Researcher: The target is a DUF3081 domain-containing protein from Gammaproteobacteria: MSLSQHLFVFNHVLSKGKKHDDKYHLDGLTAWHDIDGYTCYLGYRDLVMTLMFHGRFSYEYQDRIVYNDFNSLVMGIFRRLSSNSIVG

The starting antibody Fv, with heavy chain (HC) and light chain (LC) each numbered sequentially: VH: QVQLQQSGAEVKKPGESLKISCEASGYNFDIYFIGWVRQMPGKGLEWMGIIFPAYGATRYSPPFQGQVTITADRSITTAYLEWSSLKASDTAMYYCARQPLPIPSSGLDPWGQGTLVTVSS VL: DIQMTQSPDSLAVSLGERATINCESSQTLTSEDKDVNFLAWYQQKPGQPPKLLISWASRRASGVPDRFSGSGSGTSFTLTISSLQAEDVAVYYCQQNFDLPLTFGQGTRLEIK

The two are predicted to dock like this:
């Protein structure tokens, strides 16, 4: 589990995603936040990852396969974007 | 392309009101915080507070609670810092800076160019 | 509130030599899974606004030269400039972004010896 990868990907989806129903969508991921911006969420299918104060986080999901697919997708996006982030 | 453009320098007298601005461009204003930072002459950086412009939610550092007001106008992608009655001790450089979600986050980037506020008799 | 203390307050370093700046926090800045340290470094050159150099203790911001590196975890952090250049004359600030209110160190003034 790599919180840094998930934070990076969360920001990517939030900033580059297409807005629909007050959520941002990109690459099968959904990013959104609460009304004051403090609690944030990263979604994949029925999985929801909650990002909280102090670098705390939690997952809610039904199927471990979905959990594994989610983390693999996040890692894949992170690696792709990190290799492309040489030019700012 | 991502820019924060601040209003110009101000010379004021004690007791006067002041509202300085920070106009954002080049990004989605609704998904970032805007923070305000004070730098008194020859001194370090002091975080004053933030606003989440999408809903107007604010949080202030304790020394600034009740001393200033942070607001935003989403229609013109602009945040504001306001004093109802300036004091000579408010003389400082004031910066706005963008802060990503969530908290905790990666840091303040970019910064505005600063607004110098001089308050003297 | 999380207090941030930098050391030294100032230092002078010869061109091409290594500069080291330390930052201590009054409590841990490390995430639950120990993967992220919520500490940033900023550079403020004379007459300019601060510029983000390092996020998450060690991640260089876009466009920051390789000679800048950050390290540390928990409550103790270091900014290193491996080979000082003339344009690196600045005040350097650490900042925790672990909890509100966000707080800065007092700053470290770096000069050419």
């Amino acid at each position: 589990m790599s919180l840094s990868q998930h934070l990076f990907v969360f920001n990517h989806v939030l900033s580059k995603g297409k807005k629909h129903d007050d959520k941002y969508h990109l690459d099968g991921l959904t990013a959104w936040h609460d009304i004051d911006g403090y609690t944030c969420y990263l979604g994949y299918r029925d999985l929801v990852m909650t990002l909280m104060f102090h670098g705390r986080f939690s997952y809610e999901y039904q199927d471990r396969i979905v959990y594994n697919d989610f983390n693999s997708l996040v890692m894949g996006i992170f690696r792709r974007l990190s290799s492309n982030s040489i030019v700012g | 392309q991502v820019q924060l453009q601040q209003s110009g320098a101000e010379v004021k007298k004690p007791g006067e009101s002041l509202k300085i601005s920070c106009e954002a461009s080049g990004y989605n204003f609704d998904i970032y915080f805007i923070g305000w930072v004070r730098q008194m002459p020859g001194k370090g950086l002091e975080w004053m507070g933030i606003i989440f412009p999408a809903y107007g939610a604010t949080r202030y550092s304790p020394p600034f609670q009740g001393q200033v007001t942070i607001t935003a106008d989403r229609s013109i992608t602009t945040a504001y810092l306001e004093w109802s009655s300036l004091k000579a001790s408010d003389t400082a450089m004031y910066y706005c800076a963008r802060q990503p979600l969530p908290i905790p986050s990666s840091g303040l980037d970019p910064w505005g160019q600063g607004t110098l506020v001089t308050v003297s008799s | 509130d999380i207090q941030m203390t930098q050391s030294p307050d100032s230092l002078a370093v010869s061109l091409g030599e290594r500069a080291t700046i330390n930052c201590e926090s009054s409590q841990t800045l490390t995430s639950e899974d120990k993967d992220v340290n919520f500490l940033a470094w900023y550079q403020q050159k004379p007459g300019q606004p601060p510029k983000l150099l390092i996020s998450w203790a060690s991640r260089r911001a876009s466009g920051v030269p390789d000679r800048f590196s950050g390290s540390g975890s928990g409550t103790s952090f270091t900014l290193t400039i491996s080979s000082l250049q003339a344009e690196d004359v600045a005040v350097y600030y650490c900042q925790q972004n672990f909890d509100l209110p966000l707080t800065f160190g007092q700053g470290t003034r770096l000069e050419i010896k």

Modeller: Every structure and outcome here is a prediction, and none rests on a binding measurement.

Researcher: The first step puts tyrosine in place of HC Ile103, which packs against target Tyr38 and Phe53, and threonine in place of LC Arg59, which meets target Phe8. Does predicted binding go down?

Modeller: No, it stays about level. The tyrosine keeps both aromatic partners, while the threonine lets go of Phe8. A ring seems tolerated at HC 103, though the two changes could offset each other. The starting design remains the running best.

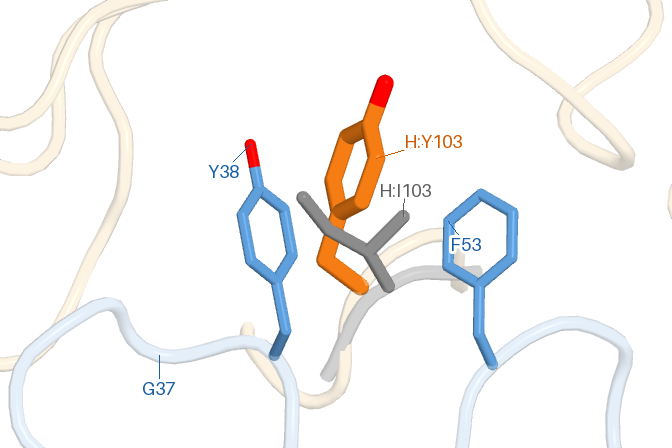
Tyrosine in place of HC Ile103 near target Tyr38 and Phe53, with the old side chain gray, the new one orange and target residues blue. In every panel, a dashed line is a polar contact in that particular model; a bond that most other predictions lack is treated as absent in the text.

Researcher: Next come phenylalanine in place of HC Ile31 and arginine in place of HC Leu101. The isoleucine touches target Leu14, Ser15 and Tyr24. The leucine sits against target Leu14, His33, Gly37 and Cys40, and its backbone hydrogen-bonds to Asn11. Does this impair binding?

Modeller: Yes, predicted binding is severely impaired, and the complex has no reliable arrangement. A long, charged arginine probably suits the leucine's largely nonpolar pocket poorly, but the bulkier phenylalanine may share the blame.

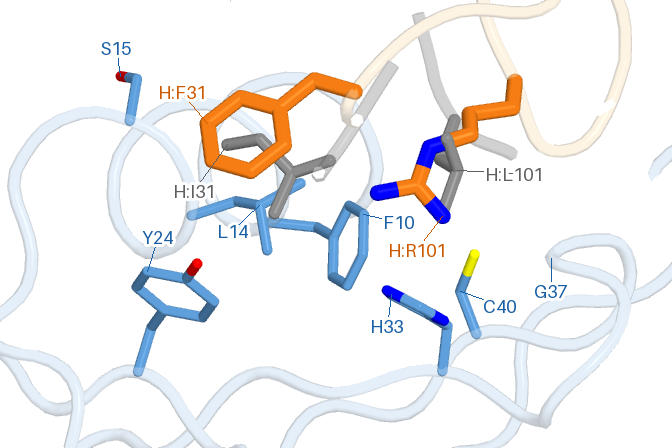
Arginine in place of HC Leu101 and phenylalanine in place of HC Ile31, near target Leu14, Tyr24, His33 and Cys40.

Researcher: Does it cost us anything to have leucine in place of both HC Ile31 and LC Ser31, which lies against target Gly55?

Modeller: Yes, some predicted binding is lost. HC Leu31 keeps target Leu14 and Tyr24 but misses Ser15. LC Leu31 adds target Phe57, yet its neighbours LC Asp33 and Asp35 each lose a hydrogen bond. The extra bulk may displace that loop, although either change could be responsible.

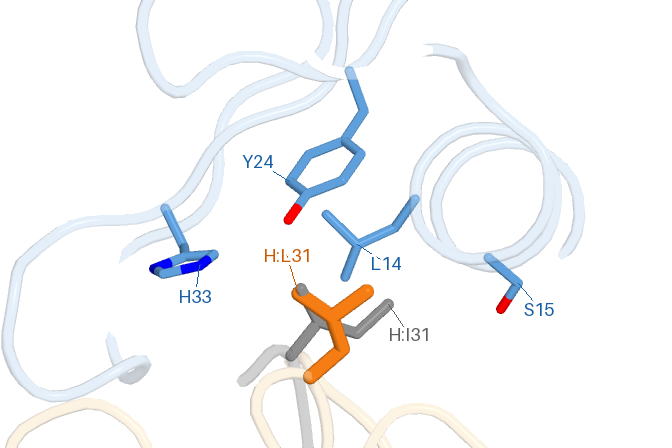
Leucine in place of HC Ile31, near target Leu14, Ser15 and Tyr24.

Researcher: Take aspartate in place of HC Phe33, which rests on target Gly37 and Tyr38, with leucine in place of HC Pro102, which touches target Leu7, Phe10 and Cys40. Does binding fall?

Modeller: Yes, it is predicted to fall. The aspartate makes no lasting contact, and the leucine trades target Phe10 for Leu51. Losing the ring's packing or the proline's loop-stiffening effect could each explain it.

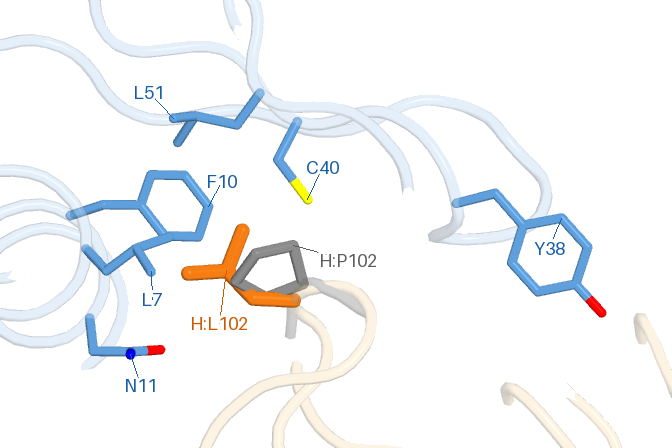
Leucine in place of HC Pro102, near target Leu7, Phe10, Cys40 and Leu51.

Researcher: HC Arg59 only grazes target Tyr38, while LC Asp35 hydrogen-bonds to target Ser2 and Ser4 and the backbone of Leu3 and Ser4. Is binding impaired by valine in place of that arginine and glycine in place of that aspartate?

Modeller: Yes, badly in the prediction, and the binder's placement becomes uncertain. An aspartate is well suited to the exposed backbone amides at the start of a helix, and glycine has no side chain to meet them. That is a plausible cause, but the two changes are not separated.

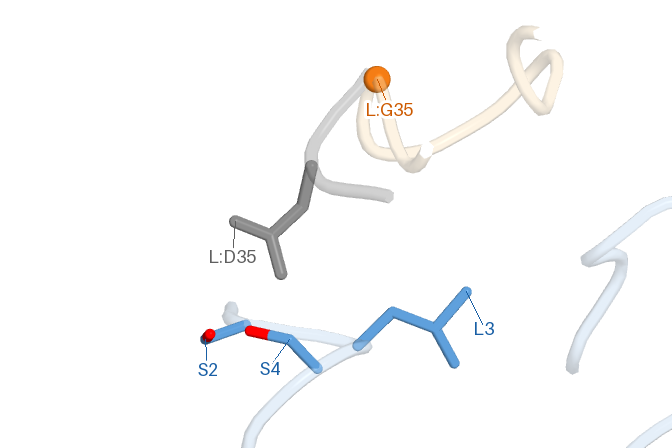
Glycine in place of LC Asp35, laid onto the earlier design's pose near target Ser2, Leu3 and Ser4.

Researcher: Is there a cost to tyrosine in place of LC Phe98, which leans on target His54?

Modeller: No cost, as predicted binding holds. The ring still meets His54, and the added hydroxyl seems to contribute little. The running best is unchanged.

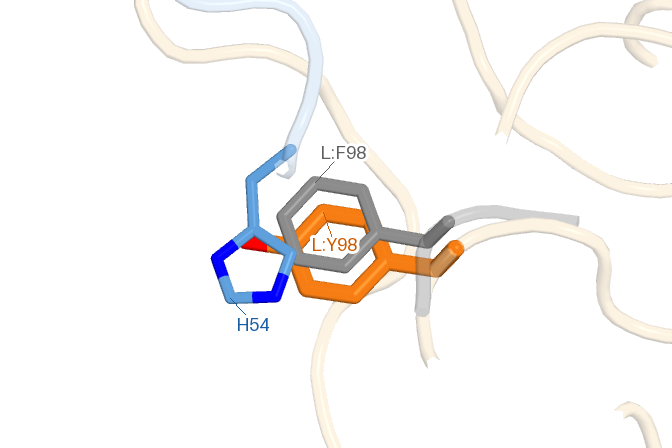
Tyrosine in place of LC Phe98, beside target His54.

Researcher: With phenylalanine in place of HC Leu101, in its pocket by target Leu14 and Cys40, and glutamine in place of LC Phe98, against target His54, does binding go down?

Modeller: Yes, predicted binding drops steeply, leaving no trustworthy structure to read contacts from. The pair may both crowd the pocket and remove useful ring packing at His54.

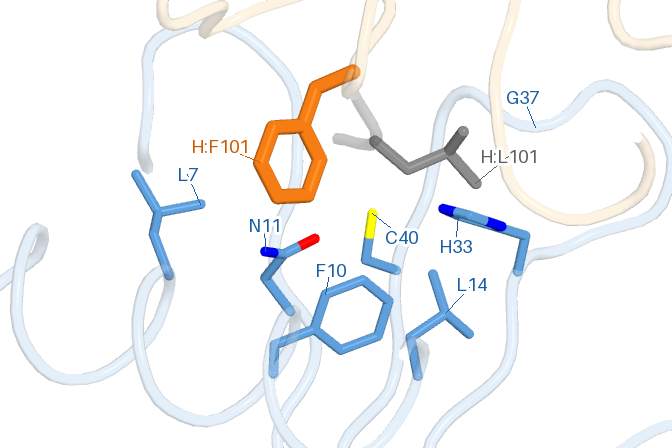
Phenylalanine in place of HC Leu101, near target Asn11, Leu14, His33 and Cys40.

Researcher: Does phenylalanine in place of HC Leu101 impair binding on its own?

Modeller: Yes, predicted binding is impaired, though less severely. The ring touches only target Phe10, giving up the leucine's pocket contacts and the backbone hydrogen bond to Asn11. So the pocket seems to select for shape as well as hydrophobicity. The comparison also suggests that LC Gln98 adds harm of its own in the previous step.

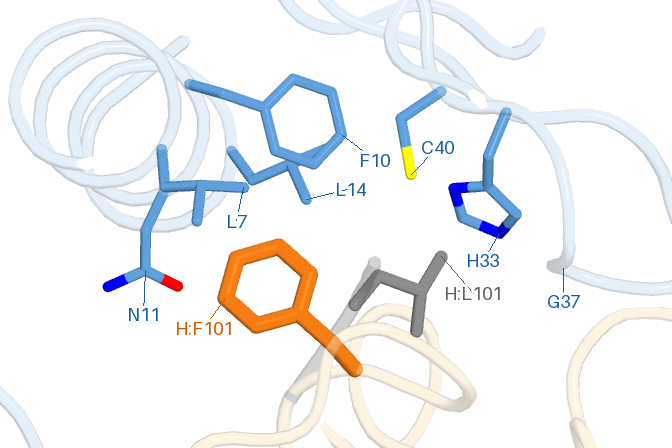
Phenylalanine in place of HC Leu101, near target Phe10, Asn11 and Leu14.

Researcher: HC Ser105 has no lasting contact with the target. Does methionine in place of it cost us anything?

Modeller: No, it gains predicted binding and becomes the running best. The methionine reaches target Leu7, probably because its long, flexible, nonpolar side chain can cover helix surface that serine is too short for.

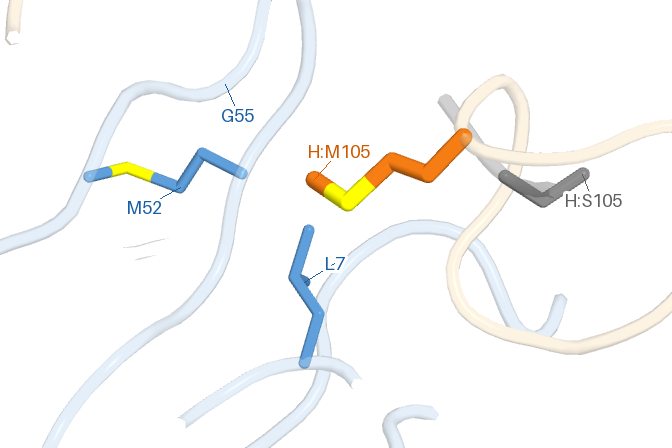
Methionine in place of HC Ser105, near target Leu7, Met52 and Gly55.

Researcher: On that design, we have leucine in place of HC Asp109, which brushes target Gly88, and histidine in place of LC Phe38, which lies on target Gly55. Does binding decline?

Modeller: Yes, the predicted decline is large. The leucine finds no partner, and the histidine only skims Gly55. Such small contact losses hardly explain a drop this size, so the changes may also disturb the antibody's own loops.

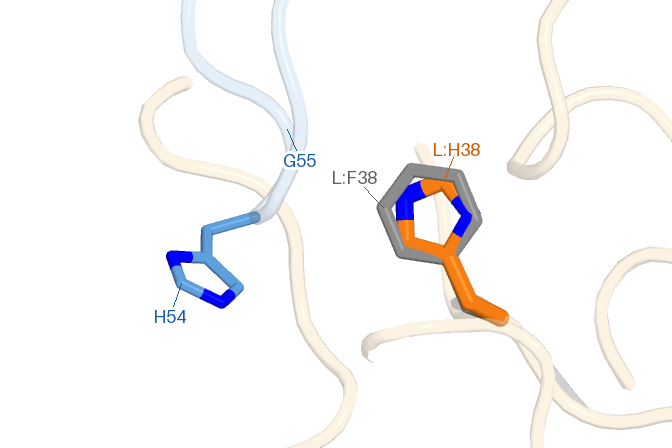
Histidine in place of LC Phe38, near target His54 and Gly55.

Researcher: With HC Met105 present, does tyrosine in place of LC Phe98, against target His54, impair binding?

Modeller: No, predicted binding is left intact. Either ring appears to serve His54 about equally, and the running best keeps its phenylalanine.

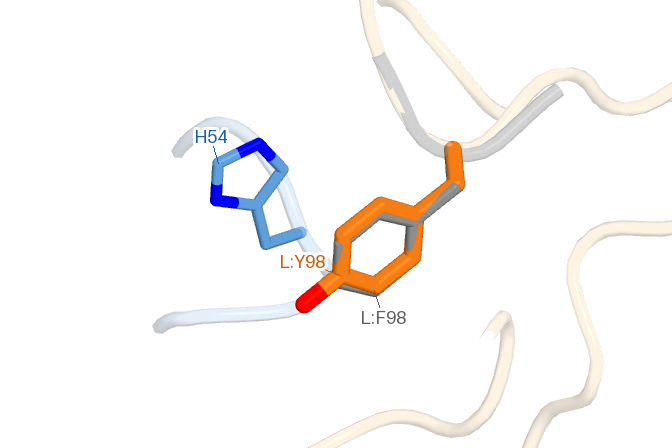
Tyrosine in place of LC Phe98, next to target His54.

Researcher: Now take phenylalanine in place of HC Ile103, against target Tyr38 and Phe53, and glycine in place of HC Pro104, also against Phe53. Do we lose anything?

Modeller: No, predicted binding improves, and both changes join the running best. The new ring meets target Phe53, the glycine has no lasting contact, and HC Met105 now reaches target Phe8. A more flexible loop may let the ring and the methionine settle better, but the gain belongs to the pair.

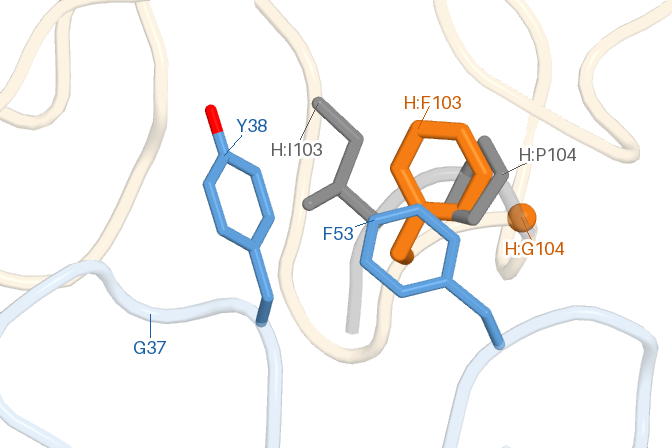
Phenylalanine in place of HC Ile103 and glycine in place of HC Pro104, near target Tyr38 and Phe53.

Researcher: Next is glutamate in place of HC Leu101, in its pocket, with isoleucine in place of HC Met105, which now touches target Leu7, Phe8 and Asn11. Does binding go down?

Modeller: Yes, sharply in the prediction. The isoleucine keeps all three partners, but the glutamate touches only target Phe10 and Cys40, and the backbone bond to Asn11 is gone. Neighbouring HC Pro102 also loses target Leu7 and Phe10. A charge in the nonpolar pocket is a likely cause, though the isoleucine is not cleared.

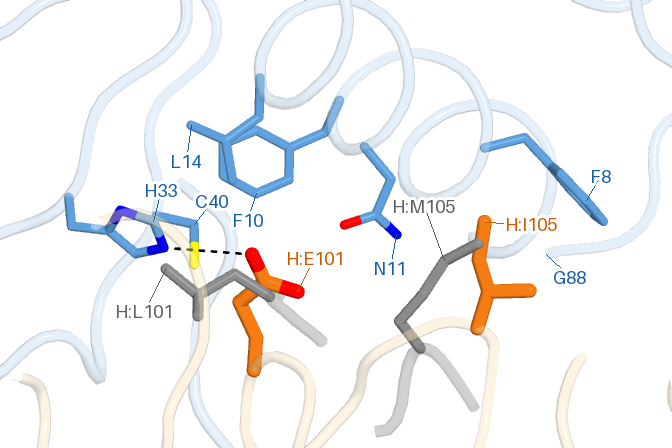
Glutamate in place of HC Leu101 and isoleucine in place of HC Met105, near target Phe8, Phe10, Asn11 and Cys40.

Researcher: Is binding impaired by glutamate in place of both HC Leu101 and LC Ser31, which sits by target Gly55?

Modeller: Yes, predicted binding is far weaker, and no dependable pose emerges. The LC change may contribute, but every design replacing HC Leu101 so far fares worse, consistent with a pocket that prefers a compact nonpolar side chain.

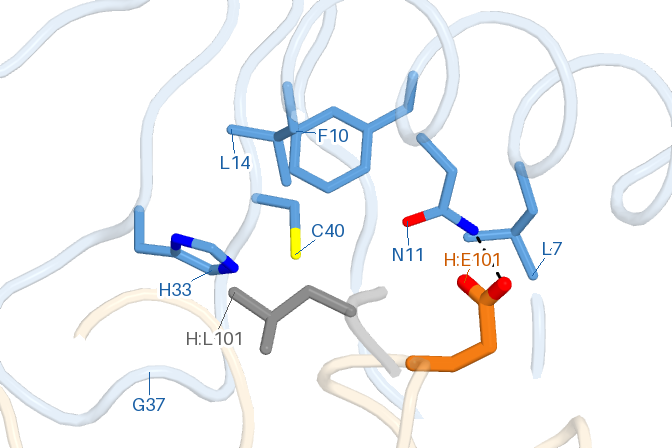
Glutamate in place of HC Leu101, near target Leu14, His33, Gly37 and Cys40.

Researcher: HC Pro100 only just reaches target Asn11. Does glutamate in place of it, with tyrosine in place of LC Phe98 against target His54, cost us anything?

Modeller: No, the pair gains predicted binding and is carried into the running best. The glutamate hydrogen-bonds to Asn11, whose amide is a natural donor for a carboxylate, and the tyrosine stays on His54. Since the tyrosine alone is neutral in earlier designs, the new bond is a plausible explanation, but the glutamate is never assessed alone.

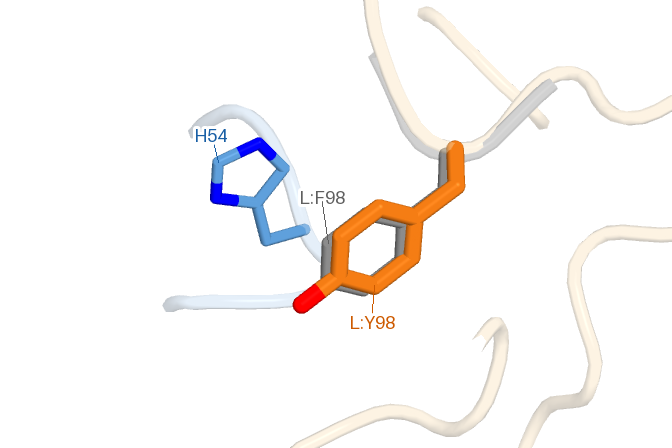
Tyrosine in place of LC Phe98, with target His54 alongside.

Researcher: Consider tryptophan in place of HC Phe52, which covers target His33, Asp36 and Gly37, and leucine in place of LC Phe38, now against target His54 and Gly55. Does binding drop?

Modeller: Yes, the predicted drop is large. The tryptophan keeps the same partners, while the leucine holds only His54. Elsewhere, HC Glu100 loses its hydrogen bond, HC Leu101 loses target Cys40, and HC Met105 loses target Phe8. Either change in size might shift how this central loop is seated.

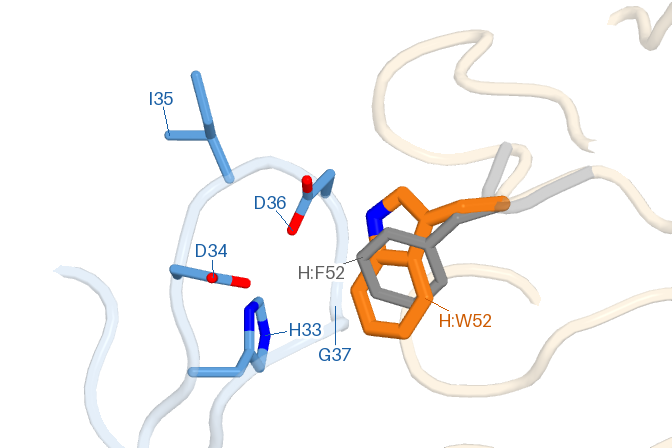
Tryptophan in place of HC Phe52, near target His33, Asp36 and Gly37.

Researcher: Does glutamate in place of HC Met105, against target Leu7, Phe8 and Asn11, impair binding?

Modeller: Yes, predicted binding is greatly impaired. Only the Leu7 contact survives at that position, and HC Glu100 loses its bond to Asn11. This nonpolar patch probably compensates poorly for the water a carboxylate must shed, and repulsion from HC Glu100 may add to that.

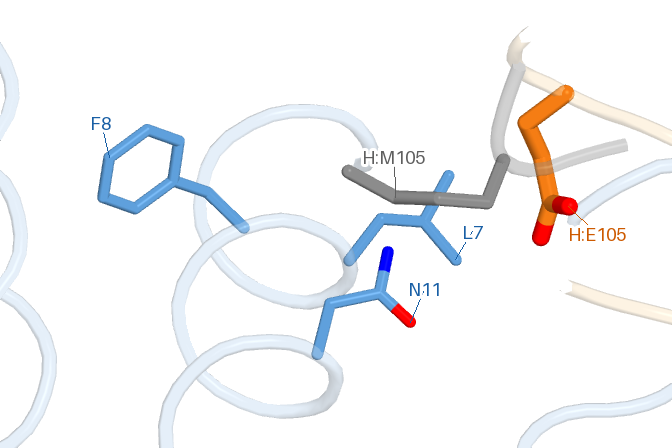
Glutamate in place of HC Met105, near target Leu7, Phe8 and Asn11.

Researcher: LC Asp99 both touches and hydrogen-bonds to target His54. Is there a cost to arginine in place of it?

Modeller: Yes, some predicted binding is lost. The arginine still touches His54 but forms no hydrogen bond, which suggests that the histidine wants an acceptor here.

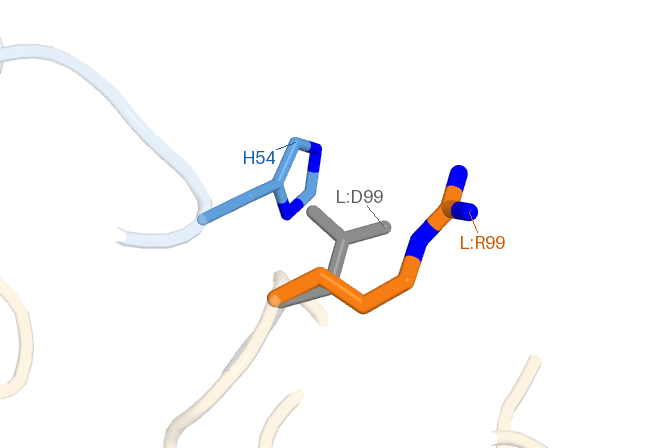
Arginine in place of LC Asp99, beside target His54.

Researcher: Which design is best overall?

Modeller: The one carrying HC Glu100, Phe103, Gly104 and Met105 with LC Tyr98. Its modelled interface is confident, and it is predicted to bind far better than the start.

Its sequences are: VH: QVQLQQSGAEVKKPGESLKISCEASGYNFDIYFIGWVRQMPGKGLEWMGIIFPAYGATRYSPPFQGQVTITADRSITTAYLEWSSLKASDTAMYYCARQELPFGMSGLDPWGQGTLVTVSS VL: DIQMTQSPDSLAVSLGERATINCESSQTLTSEDKDVNFLAWYQQKPGQPPKLLISWASRRASGVPDRFSGSGSGTSFTLTISSLQAEDVAVYYCQQNYDLPLTFGQGTRLEIK

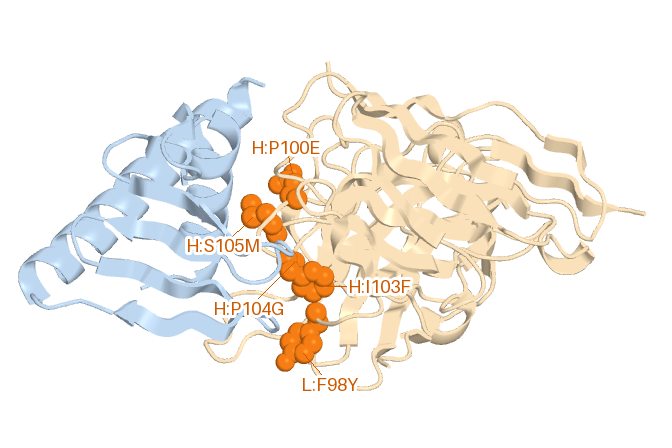
The whole final complex, with the target pale blue, the binder pale orange and the side chains that differ from the start as orange spheres.

Researcher: What does this target want from a binder?

Modeller: The predictions favor a largely nonpolar third heavy-chain loop at the centre. That means leucine at HC 101, in the pocket of target Leu14, His33, Gly37 and Cys40, and a long nonpolar side chain such as methionine at HC 105, over target Leu7 and Phe8. Between them, they favor keeping HC Pro102 and pairing HC Phe103 with Gly104, by target Tyr38 and Phe53.

Around that core, the favored design has acidic side chains where the target offers hydrogen bonds: HC Glu100 at Asn11, LC Asp35 at the start of the first helix, and LC Asp99 at His54. Either phenylalanine or tyrosine suits LC 98. Keeping HC Ile31, Phe33 and Phe52 and LC Phe38 also looks prudent, though that evidence comes only from paired changes.

The predictions disfavor a charge or an aromatic ring at HC 101, glutamate at HC 105 and arginine at LC 99.